The target is the Stage 0 sporulation protein A homolog from Clostridia, possibly a single domain of it.

Target sequence: MERCKVMVVDDQLWVRTMLLEALSSSGYLTFGVSNGKDALKMVHQEKPDIALIDMTIPGIDGFTLLAHLKKEKPDVAAIFMSGSSDMEYIDRARREGASGFLVKPFDMEELKSVLEELSTTLDLASRGEDRWEKDSGMGPMIS

Starting nanobody, numbered sequentially along the chain: QVQLQESGGGLVQAGGSLRLSCAASGNIFRLIIMGWYRQAPGKEREFVAAILFDDNTKYADSVKGRFTISRDNAKNTVYLQMNSLKPEDTAVYYCASRALDYWGQGTQVTVSS

Folding the sequences together gives this model.
């Protein structure tokens, strides 16, 4: 089974490093970028399955970045990370095709659980089979 | 933490319709994917339908064209509209965020012939 590939887009070095280490230790193939230009370059080169995008990246707003990432890889699953729980932001993220929205603060177990559920969904999409039917009676066993 | 509460189950004749509701409370921002699952007597729990954060939907083959999952984000509620019900749809229906291991208590749907 191929491992899910996760790109972390966050301009703060410490946050990016912590996220990459935690997700790598959980079995993801991870890489990080600090800006939108490098995010677009790396999505083209690495074709990540999931992009974790901090909404406060200097120089580009997160929705504009999402639109550009989707142009490069239409099936990329984008999750925004934001300090704001403004429902208008969350609703816009839905309308513009984000796969999730995490309001800070969140702990690493919360993030890992969200990514595990999303990675399951991506497996169904990438294979063209409805894996949801094959998971009947057996959810994730670890909480 | 999240709590899920199903409602809307009951007894219905074959060919009839029911609408199930799943009200979510607590920290709902973690609810990326919501789903419905069902368990008939003597059978394993099976997937029925899911709704993704962007409102894309997935369905089990056995319910496609008859069931519709939807969401009202203002009410933090997920629905399952069940049409053209068959006796084999008889089960306890559960609302869930499966990967986060949040499950409701279930609501009984009984379809009489």
């Amino acid at each position: 089974m191929e491992r899910c590939k996760v790109m972390v887009v966050d301009d703060q070095l410490w946050v990016r490093t912590m996220l990459l280490e935690a997700l790598s230790s959980s079995g993801y193939l991870t890489f990080g970028v600090s800006n939108g230009k490098d995010a677009l370059k790396m999505v083209h080169q690495e074709k990540p399955d999931i992009a974790l995008i901090d909404m406060t990246i200097p120089g580009i707003d997160g929705f504009t970045l999402l639109a550009h990432l989707k142009k490069e890889k239409p099936d990329v699953a984008a999750i925004f990370m934001s300090g704001s729980s403004d429902m208008e932001y969350i609703d816009r993220a839905r309308r513009e095709g984000a796969s999730g929205f995490l309001v800070k603060p969140f702990d690493m177990e919360e993030l890992k659980s969200v990514l595990e559920e999303l990675s399951t969904t991506l497996d169904l999409a990438s294979r063209g089979e409805d894996r949801w039917e094959k998971d009947s009676g057996m959810g994730p066993m670890i909480s | 933490q999240v709590q899920l509460q199903e409602s809307g189950g009951g007894l219905v004749q074959a060919g009839g319709s029911l609408r199930l509701s799943c009200a979510a409370s607590g920290n709902i921002f973690r609810l990326i994917i919501m789903g419905w699952y069902r368990q008939a007597p003597g059978k394993e729990r099976e997937f029925v339908a899911a709704i993704l954060f962007d409102d894309n939907t997935k369905y089990a083959d056995s319910v496609k064209g008859r069931f519709t999952i939807s969401r009202d984000n203002a009410k933090n509620t997920v629905y399952l509209q069940m049409n053209s019900l068959k006796p084999e749809d008889t089960a306890v229906y559960y609302c869930a965020s499966r990967a986060l291991d949040y499950w409701g208590q279930g609501t009984q749907v009984t379809v009489s012939s």

All structures and changes in binding described here are computational predictions, and none has been checked by measurement.

Round 1 makes Ile33Met/Leu52Lys in the starting nanobody, the first baseline. Ile33 in CDR1 rests against target Glu117, Thr121 and Trp132, and Leu52 in CDR2 also meets Thr121. The variant ranks worse and is dropped. The model cannot place it with confidence, so any reason is tentative, but a charged lysine may sit poorly where leucine made a nonpolar contact.

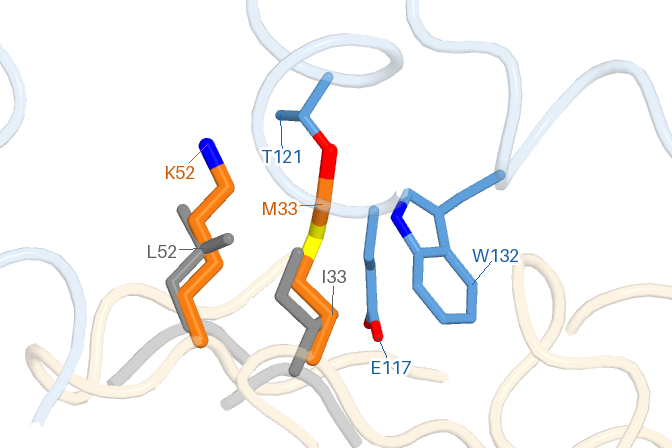
Ile33Met/Leu52Lys near target Glu117, Thr121 and Trp132, with old side chains gray, new ones orange and target residues blue. Here and below, any dashes link polar atoms that lie close in one sampled model; a bond that most other predictions lack is treated as absent in the text.

Round 2 pairs Leu52Lys/Tyr59Asn, both in CDR2. Leu52 lies against target Thr121, while Tyr59 has no consistent contact. The pair is predicted to impair binding, and the baseline stands. Again no reliable pose emerges. Suspicion falls on the lysine common to both rounds, although it is never tested alone.

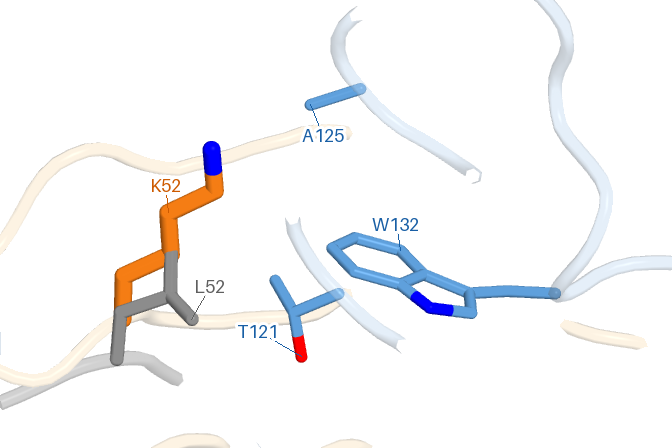
Leu52Lys beside target Thr121, Ala125 and Trp132.

Round 3 tries Phe29Ser/Ile33His/Arg98Ile. Phe29 in CDR1 covers target Ser85, Met87, Ile90 and Val103, Ile33 meets Glu117, Thr121 and Trp132, and Arg98 in CDR3 touches Gly139 and forms a salt bridge with Asp135. This is a poorer predicted binder and is set aside. Its placement is uncertain, and the cost of giving up nonpolar surface cannot be separated from that of removing a charge.

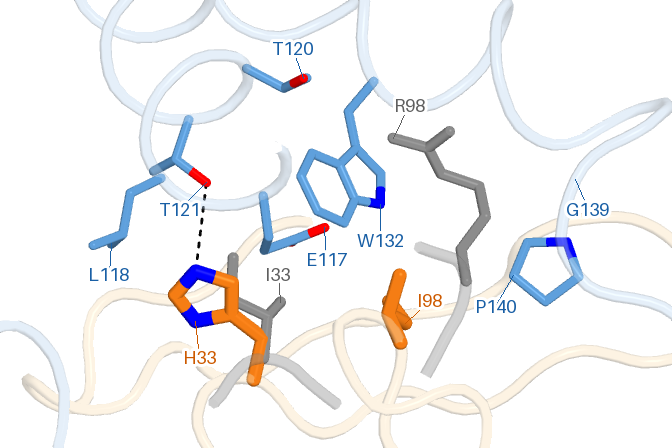
Arg98Ile and Ile33His among target Glu117, Thr121, Trp132 and Gly139.

Round 4 introduces Arg30Ser/Asn56Arg/Arg98Lys. Arg30 in CDR1 and Arg98 form salt bridges with target Glu110 and Asp135, respectively, whereas Asn56 in CDR2 has no stable partner. By the model, the variant is more likely to bind, and it becomes the baseline. The nanobody shifts, and both salt bridges go: Ser30 only grazes target Phe101 and Leu102, and Lys98 grazes Glu117. Arg56 now hydrogen-bonds to target Ser99 and lies along Leu122, and binder Lys58 bonds to the target's Thr121 backbone. Binder Phe47 and Ala50 leave target Trp132, and Ile33 leaves Thr121. The long arginine plausibly gives CDR2 an anchor that asparagine could not reach, though the three mutations share the credit.

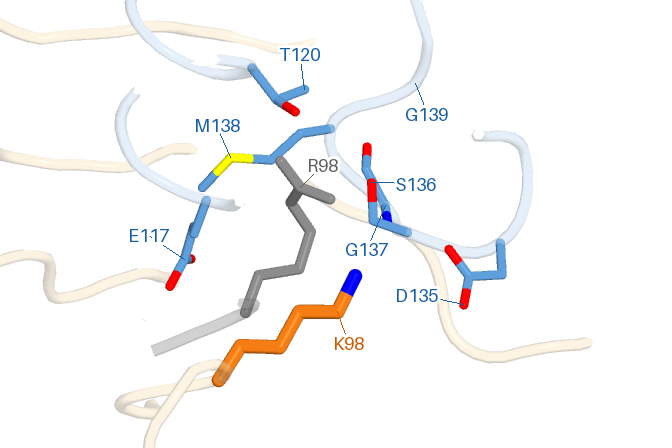
Arg98Lys with target Glu117, Thr120 and the stretch from Asp135 to Gly139.

Round 5 applies Phe29Ser/Asp54Val. Phe29 now contacts target Ser85, Met87 and Ile90, and Asp54 in CDR2 sits against target Gly97. The combination ranks worse and is not kept. No dependable pose is found. A branched, nonpolar valine may suit this target loop less well than aspartate, but the change at binder position 29 clouds that reading.

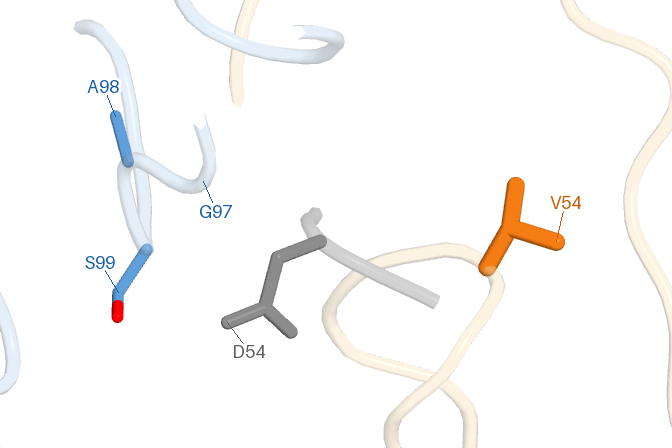
Asp54Val, laid onto the earlier design's pose, next to target Gly97, Ala98 and Ser99.

Round 6 combines Leu52Val/Arg56Thr/Lys98Pro. Leu52 nestles against target Leu118 and Leu122, Arg56 bonds to Ser99 and touches Leu122, and Lys98 skims Glu117. The mutations are predicted to impair binding, so the round 4 baseline remains. Val52 makes only glancing contacts, and Pro98 still skims target Glu117. Thr56 keeps target Leu122 but loses the Ser99 bond, and binder Lys58 loses its backbone bond too. Threonine is probably too short to do the arginine's job.

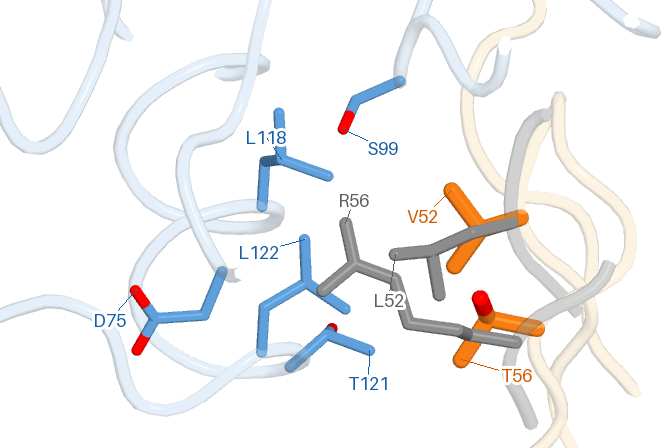
Leu52Val/Arg56Thr facing target Asp75, Ser99, Leu118 and Leu122.

Round 7 tests Ile32Val/Asp54Gly/Lys98Ile. Ile32 in CDR1 fits against target Gly100, Leu102 and Val114, Asp54 adjoins Gly97, and Lys98 lightly touches Glu117. The result is a far poorer predicted binder and is discarded. With no trustworthy pose, contacts cannot explain the drop. Glycine could loosen the CDR2 turn, and this is another loss involving Asp54.

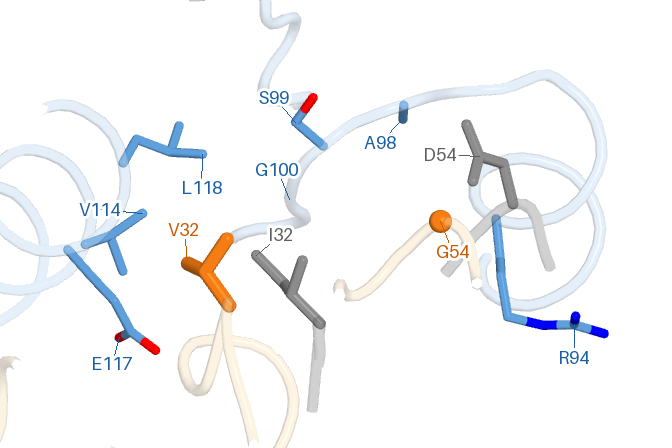
Ile32Val/Asp54Gly near target Arg94, Ser99, Gly100 and Val114.

Round 8 makes Ile32Val/Leu52Val/Ala99Gly. Ile32 touches target Gly100, Leu102 and Val114, and Leu52 touches Leu118 and Leu122. Ala99 in CDR3 presses on target Ser113, Val114 and Glu117, bonding to the last through its own backbone. This design ranks far better and takes over as the baseline. Val32 keeps the same partners, Val52 settles on target Ser99 and Leu118, and Gly99 retains the Glu117 bond. Binder Ser30 gains contact with target Leu102 and a bond to the Val103 backbone, while Arg56 reaches the Asp75 backbone. Binder Phe53, Asp54 and Lys58 give up contacts with target Phe101, Gly97 and the Thr121 backbone, respectively.

Each mutation removes a carbon, which may let the loops seat closely enough to form the new backbone bonds. Both valines appeared earlier in losing combinations, so either Gly99 matters particularly or their earlier companions masked a benefit.

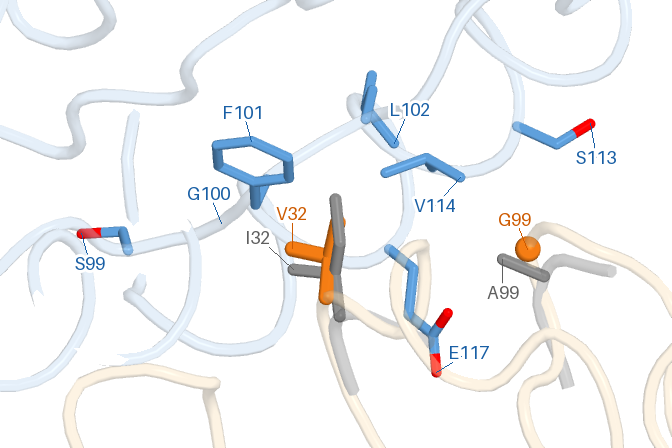
Ile32Val and Ala99Gly against target Gly100, Leu102, Ser113, Val114 and Glu117.

Round 9 changes CDR1 with Phe29Ser/Val32Met. Phe29 lies on target Ser85, Met87 and Ile90, and Val32 on Gly100, Leu102 and Val114. The pair is predicted to improve binding and is carried forward as the baseline. Met32 keeps valine's contacts and extends to target Ile79, suggesting that a flexible, unbranched chain fills this hydrophobic site more fully. Ser29 merely brushes the target, and Ser30 no longer rests on target Leu102. The ring of Phe29 is dispensable in this setting, though rounds 3 and 5 give no sign that removing it helps by itself.

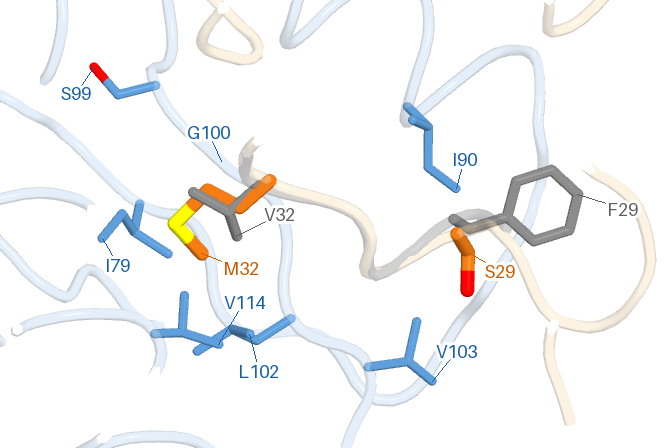
Val32Met and Phe29Ser with target Ile79, Ile90, Leu102, Val103 and Val114.

Round 10 tries Ser30Arg/Val52Leu/Arg56Lys. Ser30 bonds to the target's Val103 backbone, and Val52 contacts Ser99, Leu118 and Leu122. Arg56, despite the nearby positive charge of target Lys70, bonds to Ser99 and the backbones of Asp75 and Val76, and lies on Leu122. The model makes this variant much less likely to bind, leaving the baseline unchanged. The pose moves: Arg30 regains the salt bridge to target Glu110, but Leu52 holds only Leu122, and Lys56 finds no lasting contact. Binder Asp54 also loses target Ser99. Lysine preserves the charge, so the value of Arg56 probably lies in its broad, hydrogen-bonding guanidinium group.

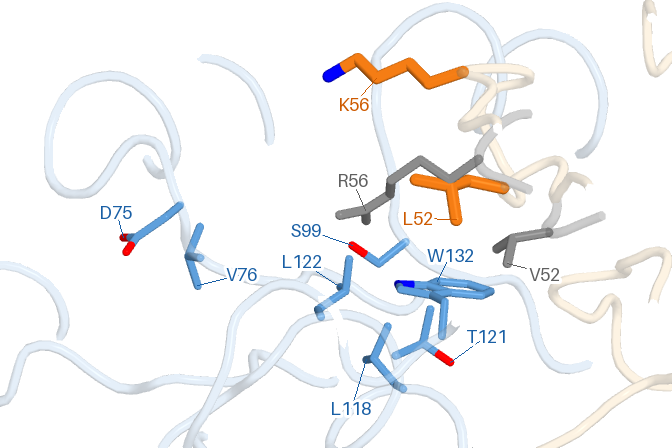
Val52Leu and Arg56Lys near target Asp75, Val76, Ser99, Leu118 and Leu122.

Round 11 introduces Ser29Arg/Asp54Glu. Ser29 brushes target Ser85, Ile90, Phe101 and Val103, and Asp54 now touches and hydrogen-bonds to Ser99. The variant ranks far worse and is dropped. Yet Arg29 bonds to the target's Ser85 backbone and lies on Met87 and Ile90, while Glu54 keeps the Ser99 bond and adds Gly97 and Ala98. These contacts do not explain the loss, although placing a charge against nonpolar residues could carry a cost.

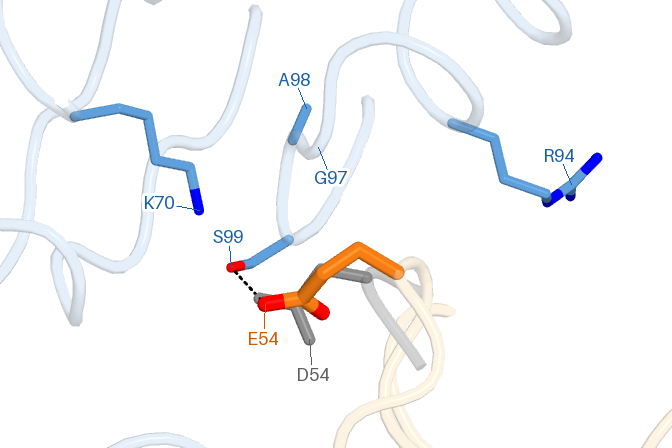
Asp54Glu beside target Lys70, Arg94, Gly97, Ala98 and Ser99.

Round 12 applies Phe53Gln/Lys58Ile/Ser97Asn. Phe53 in CDR2 spans target Ile90, Ala93, Arg94 and Ala98 through Gly100. Lys58 bonds to the target's Thr120 backbone, touches Thr121 and forms a salt bridge with Asp123, while Ser97 in CDR3 grazes Glu117. The set is predicted to impair binding severely and is not retained. In a shifted pose, Gln53 bonds to target Arg94 but loses Ile90 and Ala93, Ile58 keeps only Thr121, and Asn97 still grazes Glu117. Binder Val52 and Arg56 also lose contacts. Giving up both the aromatic packing and the lysine's polar links likely unseats CDR2.

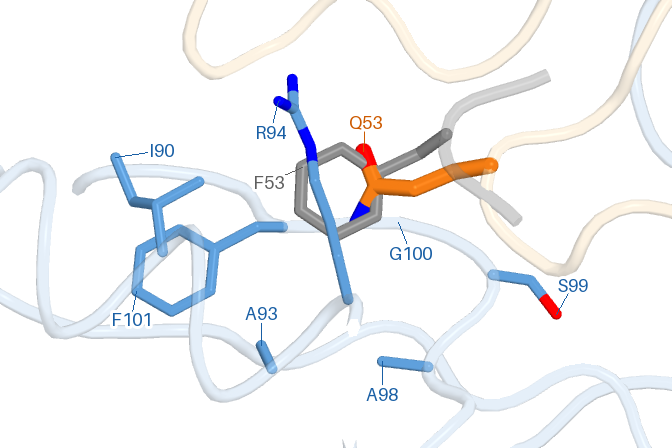
Phe53Gln among target Ile90, Ala93, Arg94, Ser99 and Phe101.

Round 13 combines Ser30Gly/Asp54Glu/Leu100His. Ser30 bonds to the target's Val103 backbone, Asp54 bonds to Ser99, and Leu100 in CDR3 rests on Glu110 and Val114. This is a much poorer predicted binder, and the baseline holds. The model settles on no clear pose. Glycine lacks serine's hydroxyl, histidine is more polar than leucine, and Glu54 recurs from round 11, so any of them could contribute.

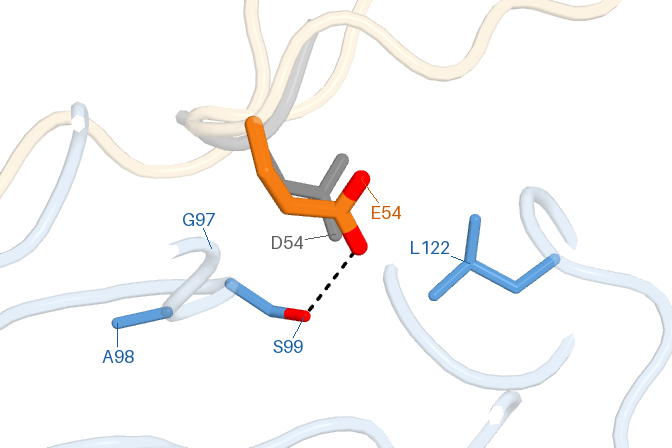
Asp54Glu near target Gly97, Ala98, Ser99 and Leu122.

Round 14 tests Ser29Arg/Tyr59Asn/Leu100Val. Ser29 lightly touches the target around Ser85 and Ile90, Tyr59 has no regular partner, and Leu100 covers Glu110 and Val114. By the model, the variant is far less likely to bind, and it is set aside. Arg29 again lies on target Met87 and Ile90, and Asn59 stays clear of the target. Val100 only skims target Glu110, and neighboring binder Gly99 loses its bond to Glu117. Valine may be too short to hold CDR3 against this helix, though Arg29 is also suspect.

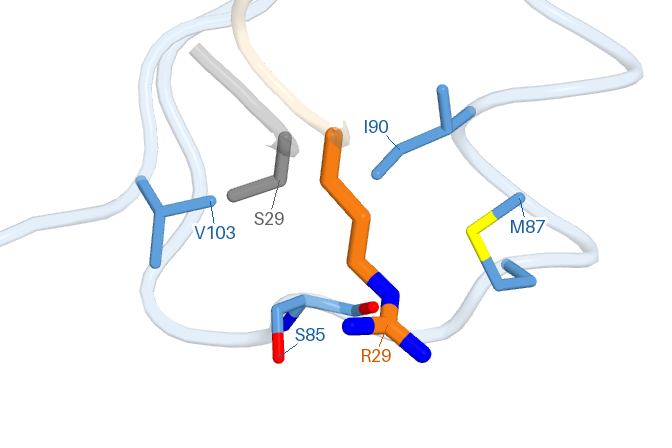
Ser29Arg facing target Ser85, Met87, Ile90 and Val103.

Round 15 makes Met32Leu/Phe53Leu/Leu100Trp. Met32 contacts target Ile79, Gly100, Leu102 and Val114, Phe53 stretches from Ile90 and Ala93 to Gly100, and Leu100 meets Glu110 and Val114. The design ranks far worse and goes no further. Leu32 loses target Leu102, Leu53 retains only Arg94, Ser99 and Gly100, and Trp100 just grazes Glu117. Binder Arg56 and Asn73 lose their bonds to target Val76 and Arg94, respectively. All three replacements are hydrophobic, which suggests that shape matters as much as nonpolar character.

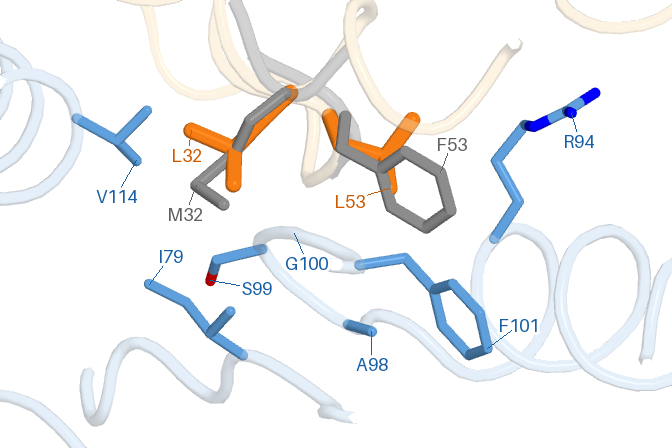
Phe53Leu and Met32Leu with target Ile79, Arg94, Ser99, Gly100 and Val114.

Round 16 tries Asp54Thr/Gly99Ser/Leu100Glu. Asp54 bonds to target Ser99, the backbone of binder Gly99 bonds to Glu117, and Leu100 lies on Glu110 and Val114. Predicted binding is greatly impaired, so the baseline is kept. No convincing pose results. Repulsion is one possible cause, since the new glutamate would face a target helix already carrying Glu110 and Glu117.

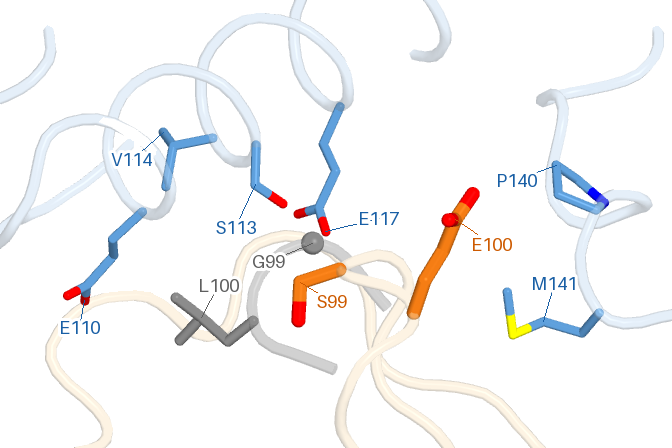
Gly99Ser and Leu100Glu along target Glu110, Ser113, Val114 and Glu117.

Round 17 introduces Val52Ala/Asp54Asn/Leu100Met. Val52 sits on target Ser99, Leu118 and Leu122, Asp54 bonds to Ser99, and Leu100 touches Glu110 and Val114. The variant is a far poorer predicted binder and is dropped. Met100 preserves leucine's contacts, but the pose shifts, Ala52 has no consistent partner, and Asn54 trades target Ser99 for Gly97. Binder Arg56 loses its bonds to the target's Asp75 and Val76 backbones. The CDR2 mutations are the likelier cause, with alanine apparently too small to support the loop.

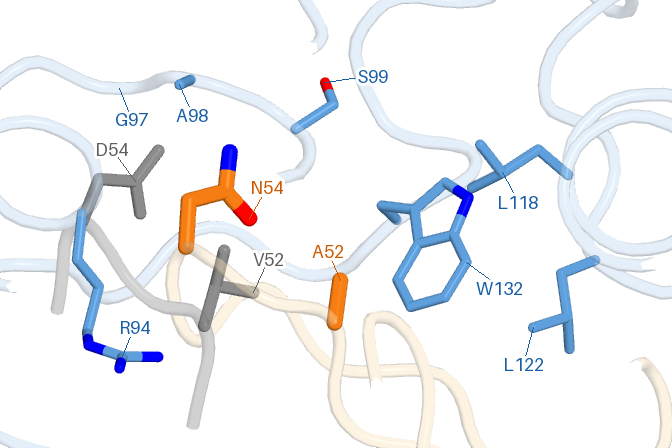
Asp54Asn and Val52Ala near target Gly97, Ser99, Leu118 and Leu122.

The best design is the round 9 baseline, carrying Phe29Ser/Arg30Ser/Ile32Met/Leu52Val/Asn56Arg/Arg98Lys/Ala99Gly. It ranks far better than the starting nanobody, and its interface is modelled with confidence.

Final sequence: QVQLQESGGGLVQAGGSLRLSCAASGNISSLMIMGWYRQAPGKEREFVAAIVFDDRTKYADSVKGRFTISRDNAKNTVYLQMNSLKPEDTAVYYCASKGLDYWGQGTQVTVSS

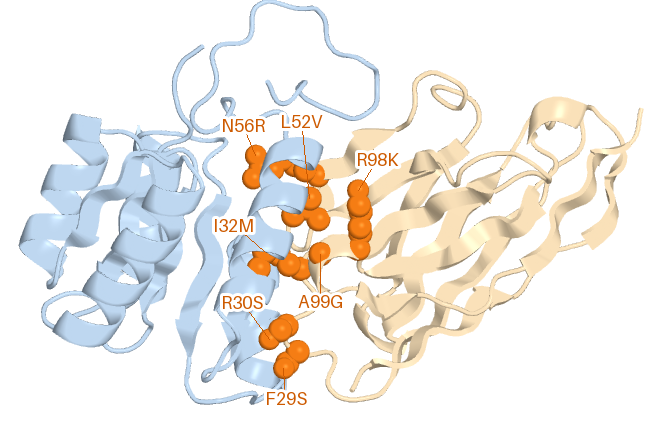
The final complex, with the target pale blue, the binder pale orange and side chains that differ from the start shown as orange spheres.

The predictions favor a binder that fits closely shaped nonpolar side chains against the target's strands and the helices beside them. Binder position 32 does best with methionine reaching target Ile79, Leu102 and Val114, and position 53 with phenylalanine against Ile90, Ala93 and Arg94. Binder position 52 suits a compact valine on target Leu118 and Leu122, beside Ile33 on Glu117 and Leu118. In CDR3, Gly99 and Leu100 are favored along the target helix from Glu110 to Glu117.

Around that core, the model favors hydrogen bonds, many of them to the target's backbone. Binder Arg56 reaches target Asp75, Val76 and Ser99, Ser30 reaches Val103, and Lys58 reaches Thr120 while pairing with Asp123. Binder Asp54, bonded to target Ser99, is worth keeping because every variant that replaces it ranks worse.

The predictions discourage arginine at binder position 29, lysine or alanine at 52, loss of the ring at 53, lysine or threonine at 56, and polar, shorter or much bulkier residues at 100. Each of these is seen only alongside other mutations, so no single preference is isolated. The starting salt bridges to target Glu110 and Asp135 appear expendable, as does the packing on Trp132.